Designing a small binder for ribonuclease VapC

A glutamate reaches out from a helix of ribonuclease VapC from Actinomycetes, at a site where a pair of acidic residues borders a patch of leucines and an alanine. The starting binder, a 90-residue miniprotein, lays its beta strands across this surface. Every structure and binding change described here is computed by a model, and none is measured.

Target sequence: MSTVVVDASVLIDALLPGPRQQPALTALADAEVLAGPQHLPIEVLSVLRKISLREDSPALLTARRTLAELDLDLVALTEIGERVWELRHALSAYDAAYFAAAEHLGATLLSADTALLEHPDRRCAVHNPRAGTQS

Starting binder sequence: DYVVVEQESDDGKFVIKLIPIAENFLILKVKLLPSGRRFTKIVKVDDKGDEDEIMDKLEKALDAVIKAGVDEDEIKKALRKLLKEMAEEQ

That glutamate is the target's Glu69, and its acidic neighbour is Asp71. The binder's Lys17, Lys29 and Arg38 form salt bridges with this pair, while its Phe25, Ile27 and Ile42 cover the patch around the target's Leu25, Leu28, Ala29 and Leu70. All mutations are in the binder. Each variant is built on the running best, initially the starting design, and compared with it.

What is the expected binding outcome of I21F?

Prediction: Probably diminished binding. The binder's Ile21, on strand 2, rests against the target's Thr66. Phenylalanine keeps that contact and also reaches the target's Ala14, Leu15 and Leu25, so the contacts alone do not explain the loss. Ile21 stays.

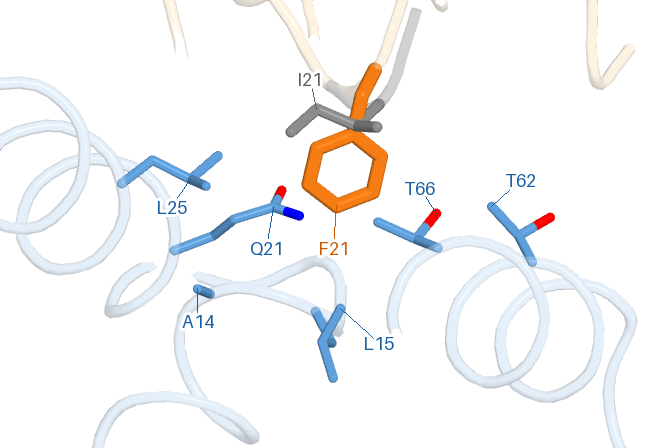
I21F near the target's Ala14, Leu15, Leu25 and Thr66, with the old side chain gray, the new one orange and target residues blue. Dashes in these pictures mark polar contacts in a single prediction; some don't hold up in repeat predictions, and the text doesn't count them.

Does binding survive E23Q intact?

Prediction: Yes, about intact. This binder loop residue hydrogen-bonds to the target's Gln22 through its backbone, both before and after. That probably explains why removing the side chain's charge matters little. The running best is unchanged.

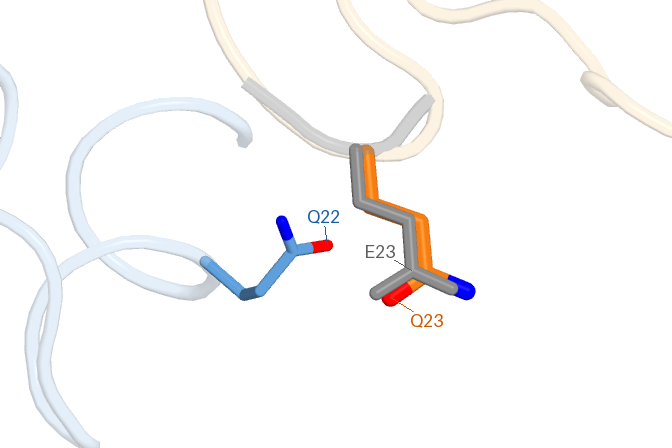
E23Q beside the target's Gln22.

Were the binder to carry Y2E, K17R, T40V and K44E, how would it fare against the running best?

Prediction: Likely worse. Glutamate at binder position 2 gives up the tyrosine's contact with the target's Thr62 and Arg65. On strand 4, valine still touches the target's Leu70 and Asp71 but lacks the hydroxyl for Thr40's hydrogen bond to Asp71. The binder's Arg17 preserves the salt bridge to the target's Glu69, and position 44 stays peripheral. Either loss could contribute, and the set is dropped.

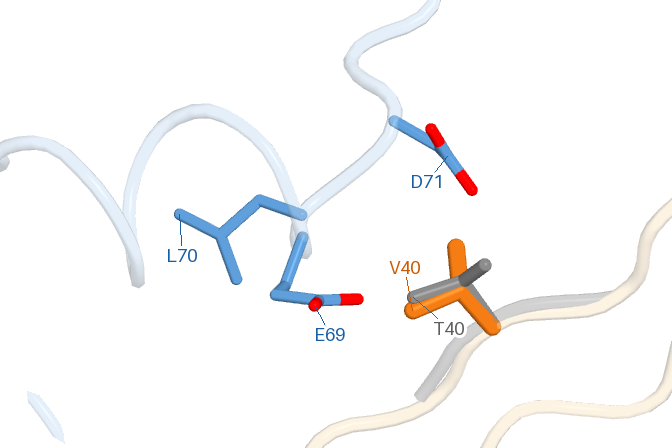
T40V with the target's Glu69, Leu70 and Asp71.

What is the expected binding outcome of Y2E, F25R, T40V and E89S?

Prediction: Probably greatly diminished binding. The model cannot place this binder reliably, so there are no new contacts to read. F25R puts a charge where the binder's ring lay over the target's Gln22, Leu25 and Thr26, a plausible cost, but its share cannot be separated from the others. None is kept.

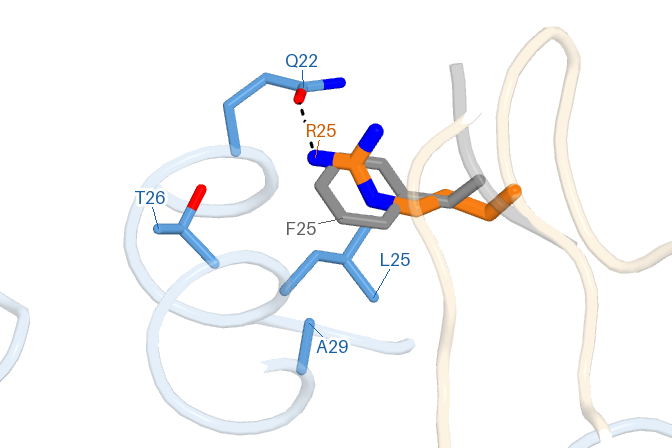
F25R with the target's Gln22, Leu25, Thr26 and Ala29.

Does binding survive Y2F intact?

Prediction: Yes, and it improves. The binder's Tyr2, in the opening loop, lies against the target's Thr62 and Arg65. Without the hydroxyl, the ring sits against Arg65 and Thr66 instead. A purely nonpolar ring may settle better on the carbon-rich parts of these side chains. Y2F joins the running best.

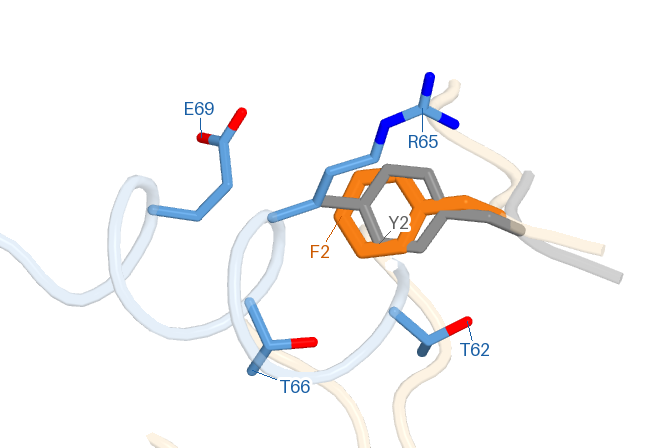
Y2F beside the target's Thr62, Arg65, Thr66 and Glu69.

Were the binder to carry F25L, I27V, K29P and K41T, how would it compare with the running best?

Prediction: Likely far worse, with no dependable bound arrangement. On the binder's strand 3, two hydrophobic side chains shrink, and proline replaces the lysine that pairs with the target's Glu69 and Asp71. Proline also lacks the backbone NH that strand pairing uses. Strand 4 loses Lys41, which hydrogen-bonded to the target backbone at Ala29 and Ala31. No single cause stands out, and all are discarded.

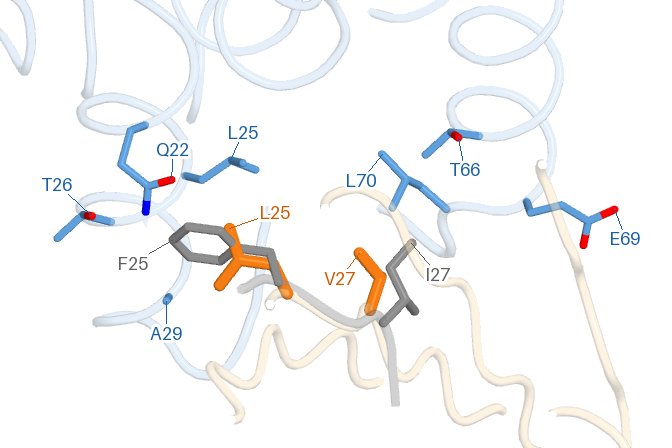
F25L and I27V with the target's Leu25, Thr26, Glu69 and Leu70.

What is the expected binding outcome of F25W?

Prediction: Probably diminished binding. Tryptophan still covers the target's Leu25 and Thr26 but leaves Gln22. Elsewhere, the binder's Phe2, Glu23 and Ile42 lose their holds on the target's Thr66, Gln22 and Leu25, respectively. In this version of the binder, the larger ring seems to unsettle other contacts, and Phe25 remains.

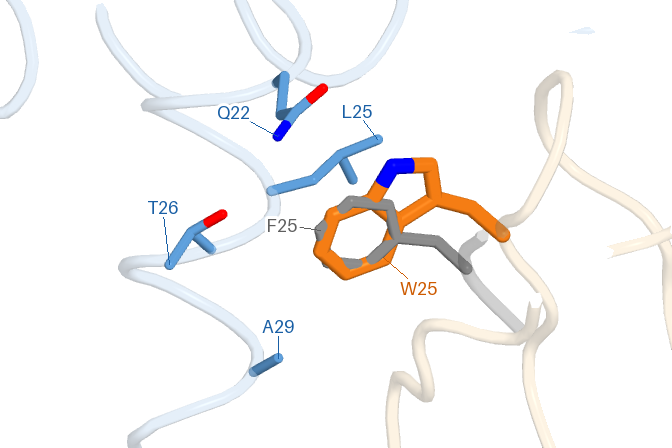
F25W with the target's Gln22, Leu25, Thr26 and Ala29.

Does binding survive F25I intact?

Prediction: No, it weakens. Of the target residues under the phenylalanine, isoleucine reaches only Leu25, which the binder's Ile42 no longer touches. A new hydrogen bond from the binder's Lys44 to the target's Thr26 does not make up the difference. A compact aliphatic side chain probably covers too little of this surface, and it is not adopted.

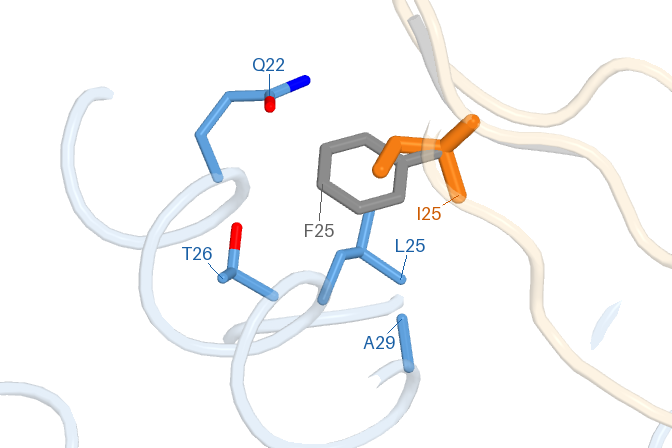
F25I with the target's Gln22, Leu25, Thr26 and Ala29.

Were the binder to carry E23G, F25R, K29I and K44P, how would it fare against the running best?

Prediction: Likely far worse. The binder shifts on the target. Its Arg25 hydrogen-bonds to the target's Gln21 and Gln22 in place of the ring's nonpolar contacts, Gly23 loses the backbone bond to Gln22, and Pro44 sits clear. Ile29 cannot form the lysine's salt bridges, and the binder's Ile27 and Thr40 leave the target's Leu70 and Asp71. Both the hydrophobic and the charged anchors give way, and the variant is set aside.

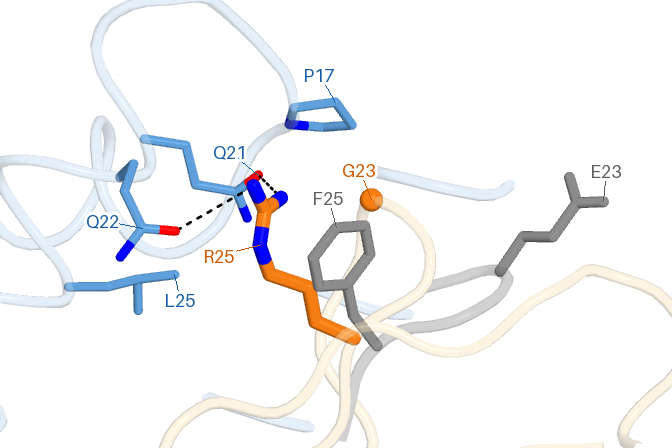
F25R and E23G near the target's Pro17, Gln21, Gln22 and Leu25, with the old binder laid onto the new pose.

What is the expected binding outcome of I27M, K29Q, R38W and K44R?

Prediction: Probably greatly diminished binding. The binder's Gln29 keeps a hydrogen bond to the backbone of the target's Glu69, and Trp38 leans on Asp71, but neither can form the former salt bridges. Met27 moves from the target's Leu70 to Thr66 and Glu69, while position 44 stays marginal. Losing positive charge opposite the acidic pair is a likely cause, though not an isolated one. Nothing carries forward.

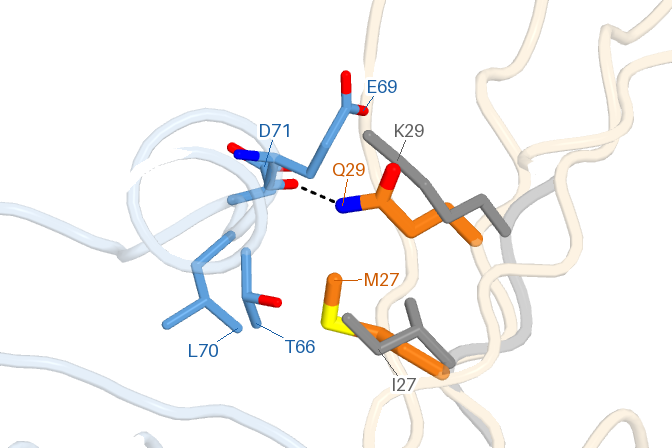
I27M and K29Q with the target's Thr66, Glu69, Leu70 and Asp71.

Does binding survive F2T, F25W, I27Y and K41V intact?

Prediction: No, it weakens. The binder's Thr2 trades the ring's contacts for a hydrogen bond to the target's Thr62. Tyr27 stays on the target's Leu70 and bonds to the Asp71 backbone, but Val41 loses the lysine's bonds to the target backbone, and Trp25 again misses Gln22. The new polar contacts apparently do not repay these losses, so the running best stands.

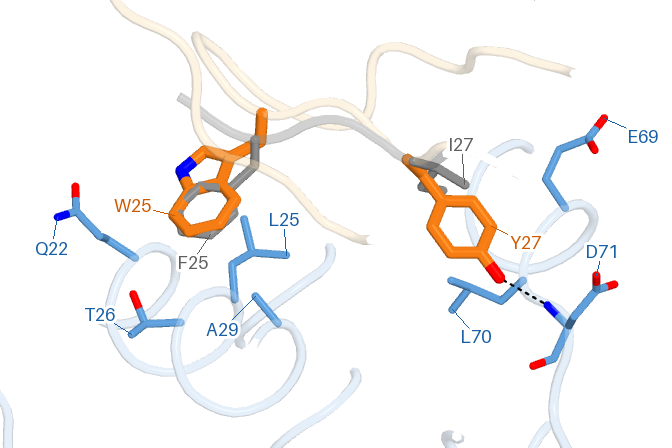
F25W and I27Y with the target's Leu25, Thr26, Leu70 and Asp71.

Were the binder to carry K29P, R38Q, T40I and I42L, how would it compare with the running best?

Prediction: Likely far worse. The binder's positions 29 and 38 lose their salt bridges, and its pose changes. Ile40 abandons the target's Asp71 for Leu34 and Leu72, Leu42 no longer reaches Leu70, and the binder's Phe2 comes away from Arg65 and Thr66. The binder's Lys17 does pick up Asp71, but stripping polar partners from the acidic pair again accompanies a large loss. The set is dropped.

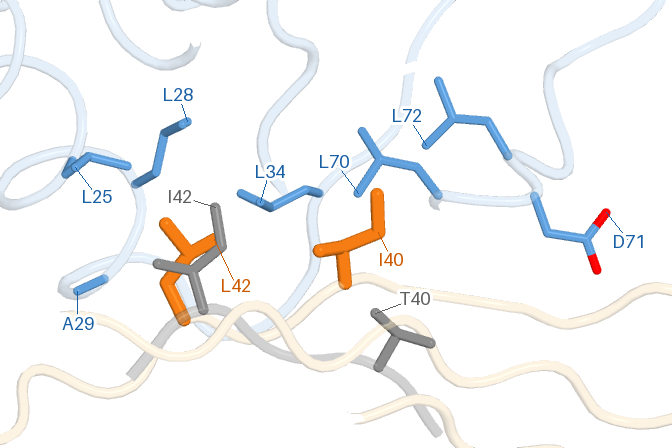
I42L and T40I with the target's Leu25, Leu28, Leu34, Leu70, Asp71 and Leu72.

What is the expected binding outcome of I42A?

Prediction: Probably diminished binding. From strand 4, the binder's Ile42 spans the target's Leu25, Leu28, Ala29 and Leu70. Alanine reaches only Leu28 and Ala29, and nearby contacts rearrange. The small methyl group probably leaves the hydrophobic patch underfilled. Ile42 is retained.

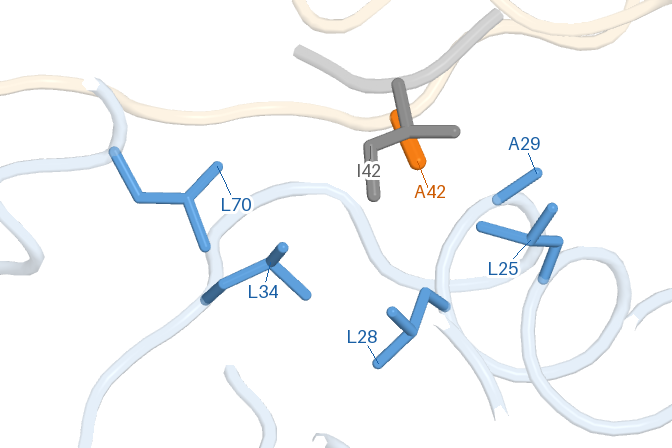
I42A with the target's Leu25, Leu28, Ala29 and Leu70.

Does binding survive D1Q, P34K, T40Q and A64F intact?

Prediction: Yes, and it improves. The binder's Gln40 hydrogen-bonds to the backbone of the target's Asp71 and lies against that residue, though it gives up Leu70. Phe64 brings the binder's first helix into contact with the target's Glu32, which alanine did not reach. Gln1 only brushes the target's Thr62, and Lys34 stays clear. Positions 40 and 64 are plausible contributors, but neither is isolated. All four enter the running best.

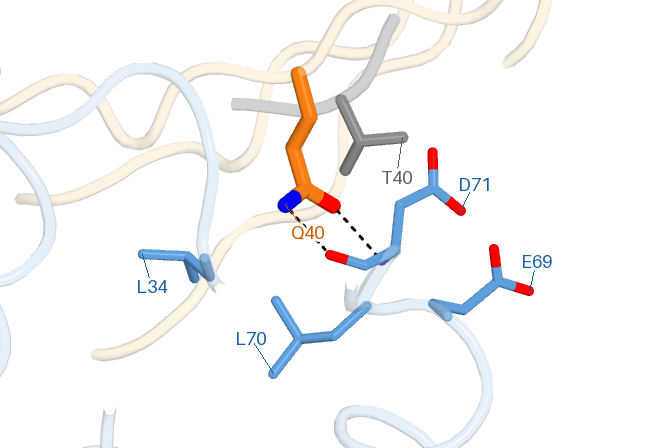
T40Q with the target's Leu34, Glu69, Leu70 and Asp71.

Were the binder to carry V3I, F25W, L28V and K44Q, how would it fare against the running best?

Prediction: Likely better. The binder's Phe25 now touches just the target's Leu25 and Thr26. Tryptophan keeps these, extends to Ala29 and Gln22, and hydrogen-bonds to Gln22, as its ring NH allows. The binder's Ile3 and Val28 make no lasting contact, and Gln44 only grazes the target. Since F25W alone scores worse in an earlier binder, its fit seems to depend on the surrounding sequence, and it cannot take sole credit. All four are carried forward.

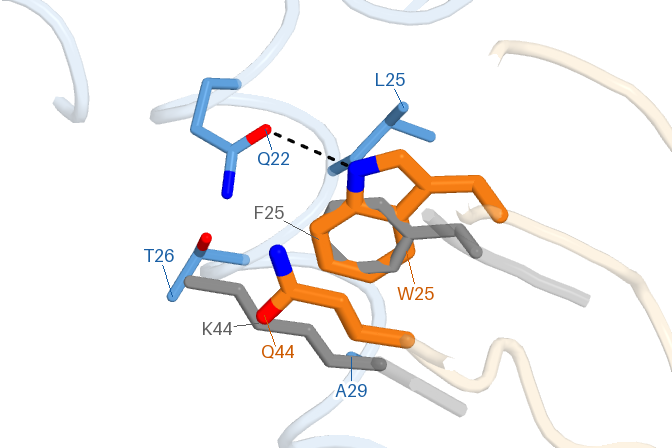
F25W and K44Q with the target's Gln22, Leu25, Thr26 and Ala29.

What is the expected binding outcome of I27M?

Prediction: Probably unchanged binding. Methionine keeps the isoleucine's contact with the target's Leu70 and adds Glu69, while the binder's Lys41 slips off the target's Glu32. Either nonpolar side chain seems adequate here, which hints that the earlier large loss involving I27M owes more to its companion mutations. Ile27 stays.

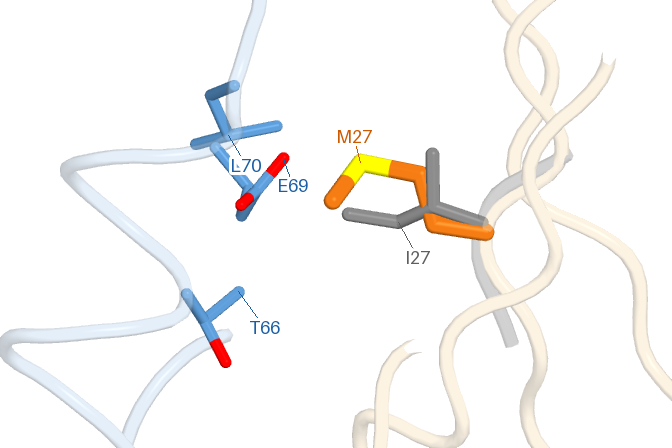
I27M with the target's Thr66, Glu69 and Leu70.

Does binding survive A22K, Q40D, K41H and Q44P intact?

Prediction: No, it weakens sharply, and the model finds no trustworthy complex. On the binder's strand 4, aspartate brings negative charge toward the target's Asp71, histidine replaces a lysine that held the target's Ala29 backbone and Glu32, and proline may distort the strand. Lys22 adds bulk near the target's Gln21 and Leu25. These remain possibilities, and none of the mutations is kept.

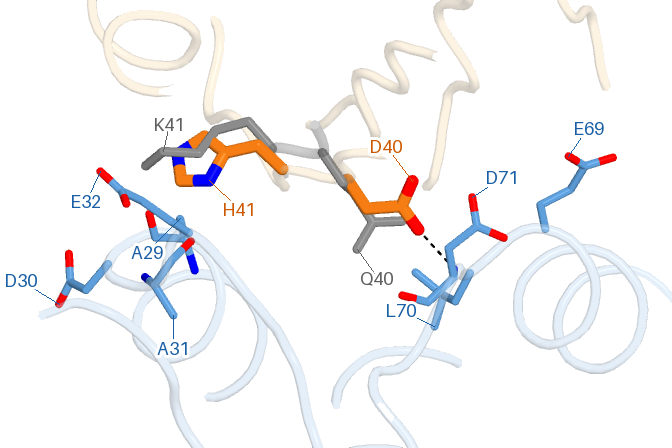
Q40D and K41H with the target's Ala29, Glu32, Leu70 and Asp71.

Were the binder to carry Q40D alone, how would it compare with the running best?

Prediction: Likely worse. The binder's Asp40 retains the hydrogen bond to the backbone of the target's Asp71, but now two negative charges sit close together. The binder's Lys29 also loses its salt bridge to the target's Glu69. Repulsion is the natural inference, although this mutation alone does not reproduce the preceding variant's larger drop. Gln40 remains.

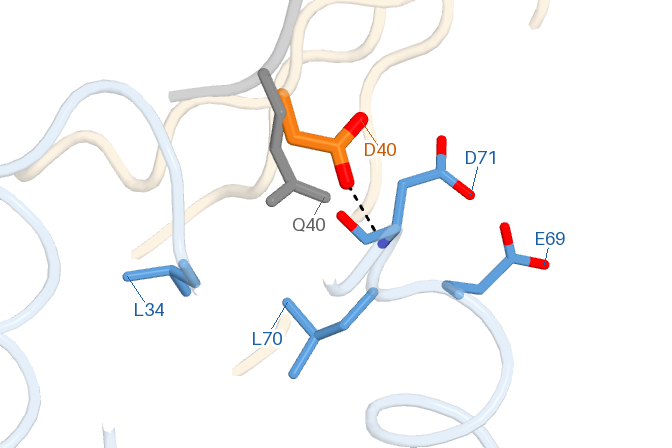
Q40D with the target's Leu34, Glu69, Leu70 and Asp71.

What is the expected binding outcome of Q1D?

Prediction: Probably unchanged binding. Neither side chain at the tip of the binder holds a lasting contact with the target. Restoring the original aspartate makes little difference, suggesting that D1Q contributes little to the earlier gain. The running best keeps Gln1.

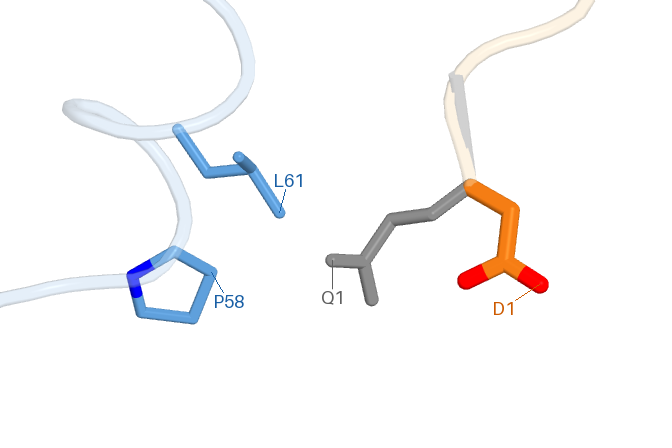
Q1D with the target's Pro58 and Leu61.

The best design overall carries D1Q, Y2F, V3I, F25W, L28V, P34K, T40Q, K44Q and A64F. It is predicted to bind far better than the starting design, and the model is confident about its interface.

Final binder sequence: QFIVVEQESDDGKFVIKLIPIAENWLIVKVKLLKSGRRFQKIVQVDDKGDEDEIMDKLEKALDFVIKAGVDEDEIKKALRKLLKEMAEEQ

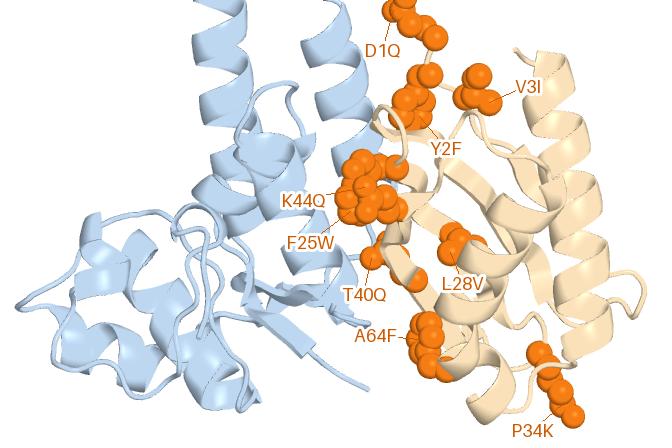
The final complex, with the target pale blue, the binder pale orange and side chains that differ from the start as orange spheres.

What does this target want from a binder?

The predictions favor positive charge facing the target's Glu69 and Asp71, supplied by the binder's Lys17, Lys29 and Arg38. Every variant replacing Lys29 is modelled as far worse, though always alongside other mutations. Beside Asp71, binder position 40 does best with a neutral hydrogen-bonding side chain such as glutamine, while Lys41 holds the target's Ala29 backbone.

Over the target's hydrophobic patch, the predictions favor an aromatic ring at binder position 25, with tryptophan fitting in the final sequence but not in every background. Position 27 takes isoleucine or methionine against the target's Leu70, and position 42 prefers isoleucine to alanine. At the edges, the binder's Phe2 and Ile21 lie against the target helix bearing Thr66, and its Phe64 meets the target's Met1 and Glu32.

The predictions argue against an acid at binder position 40, smaller side chains at 25 or 42, and phenylalanine at 21. They also counsel caution with arginine at 25 and proline in the contacting strands, both seen only in combinations with large modelled losses.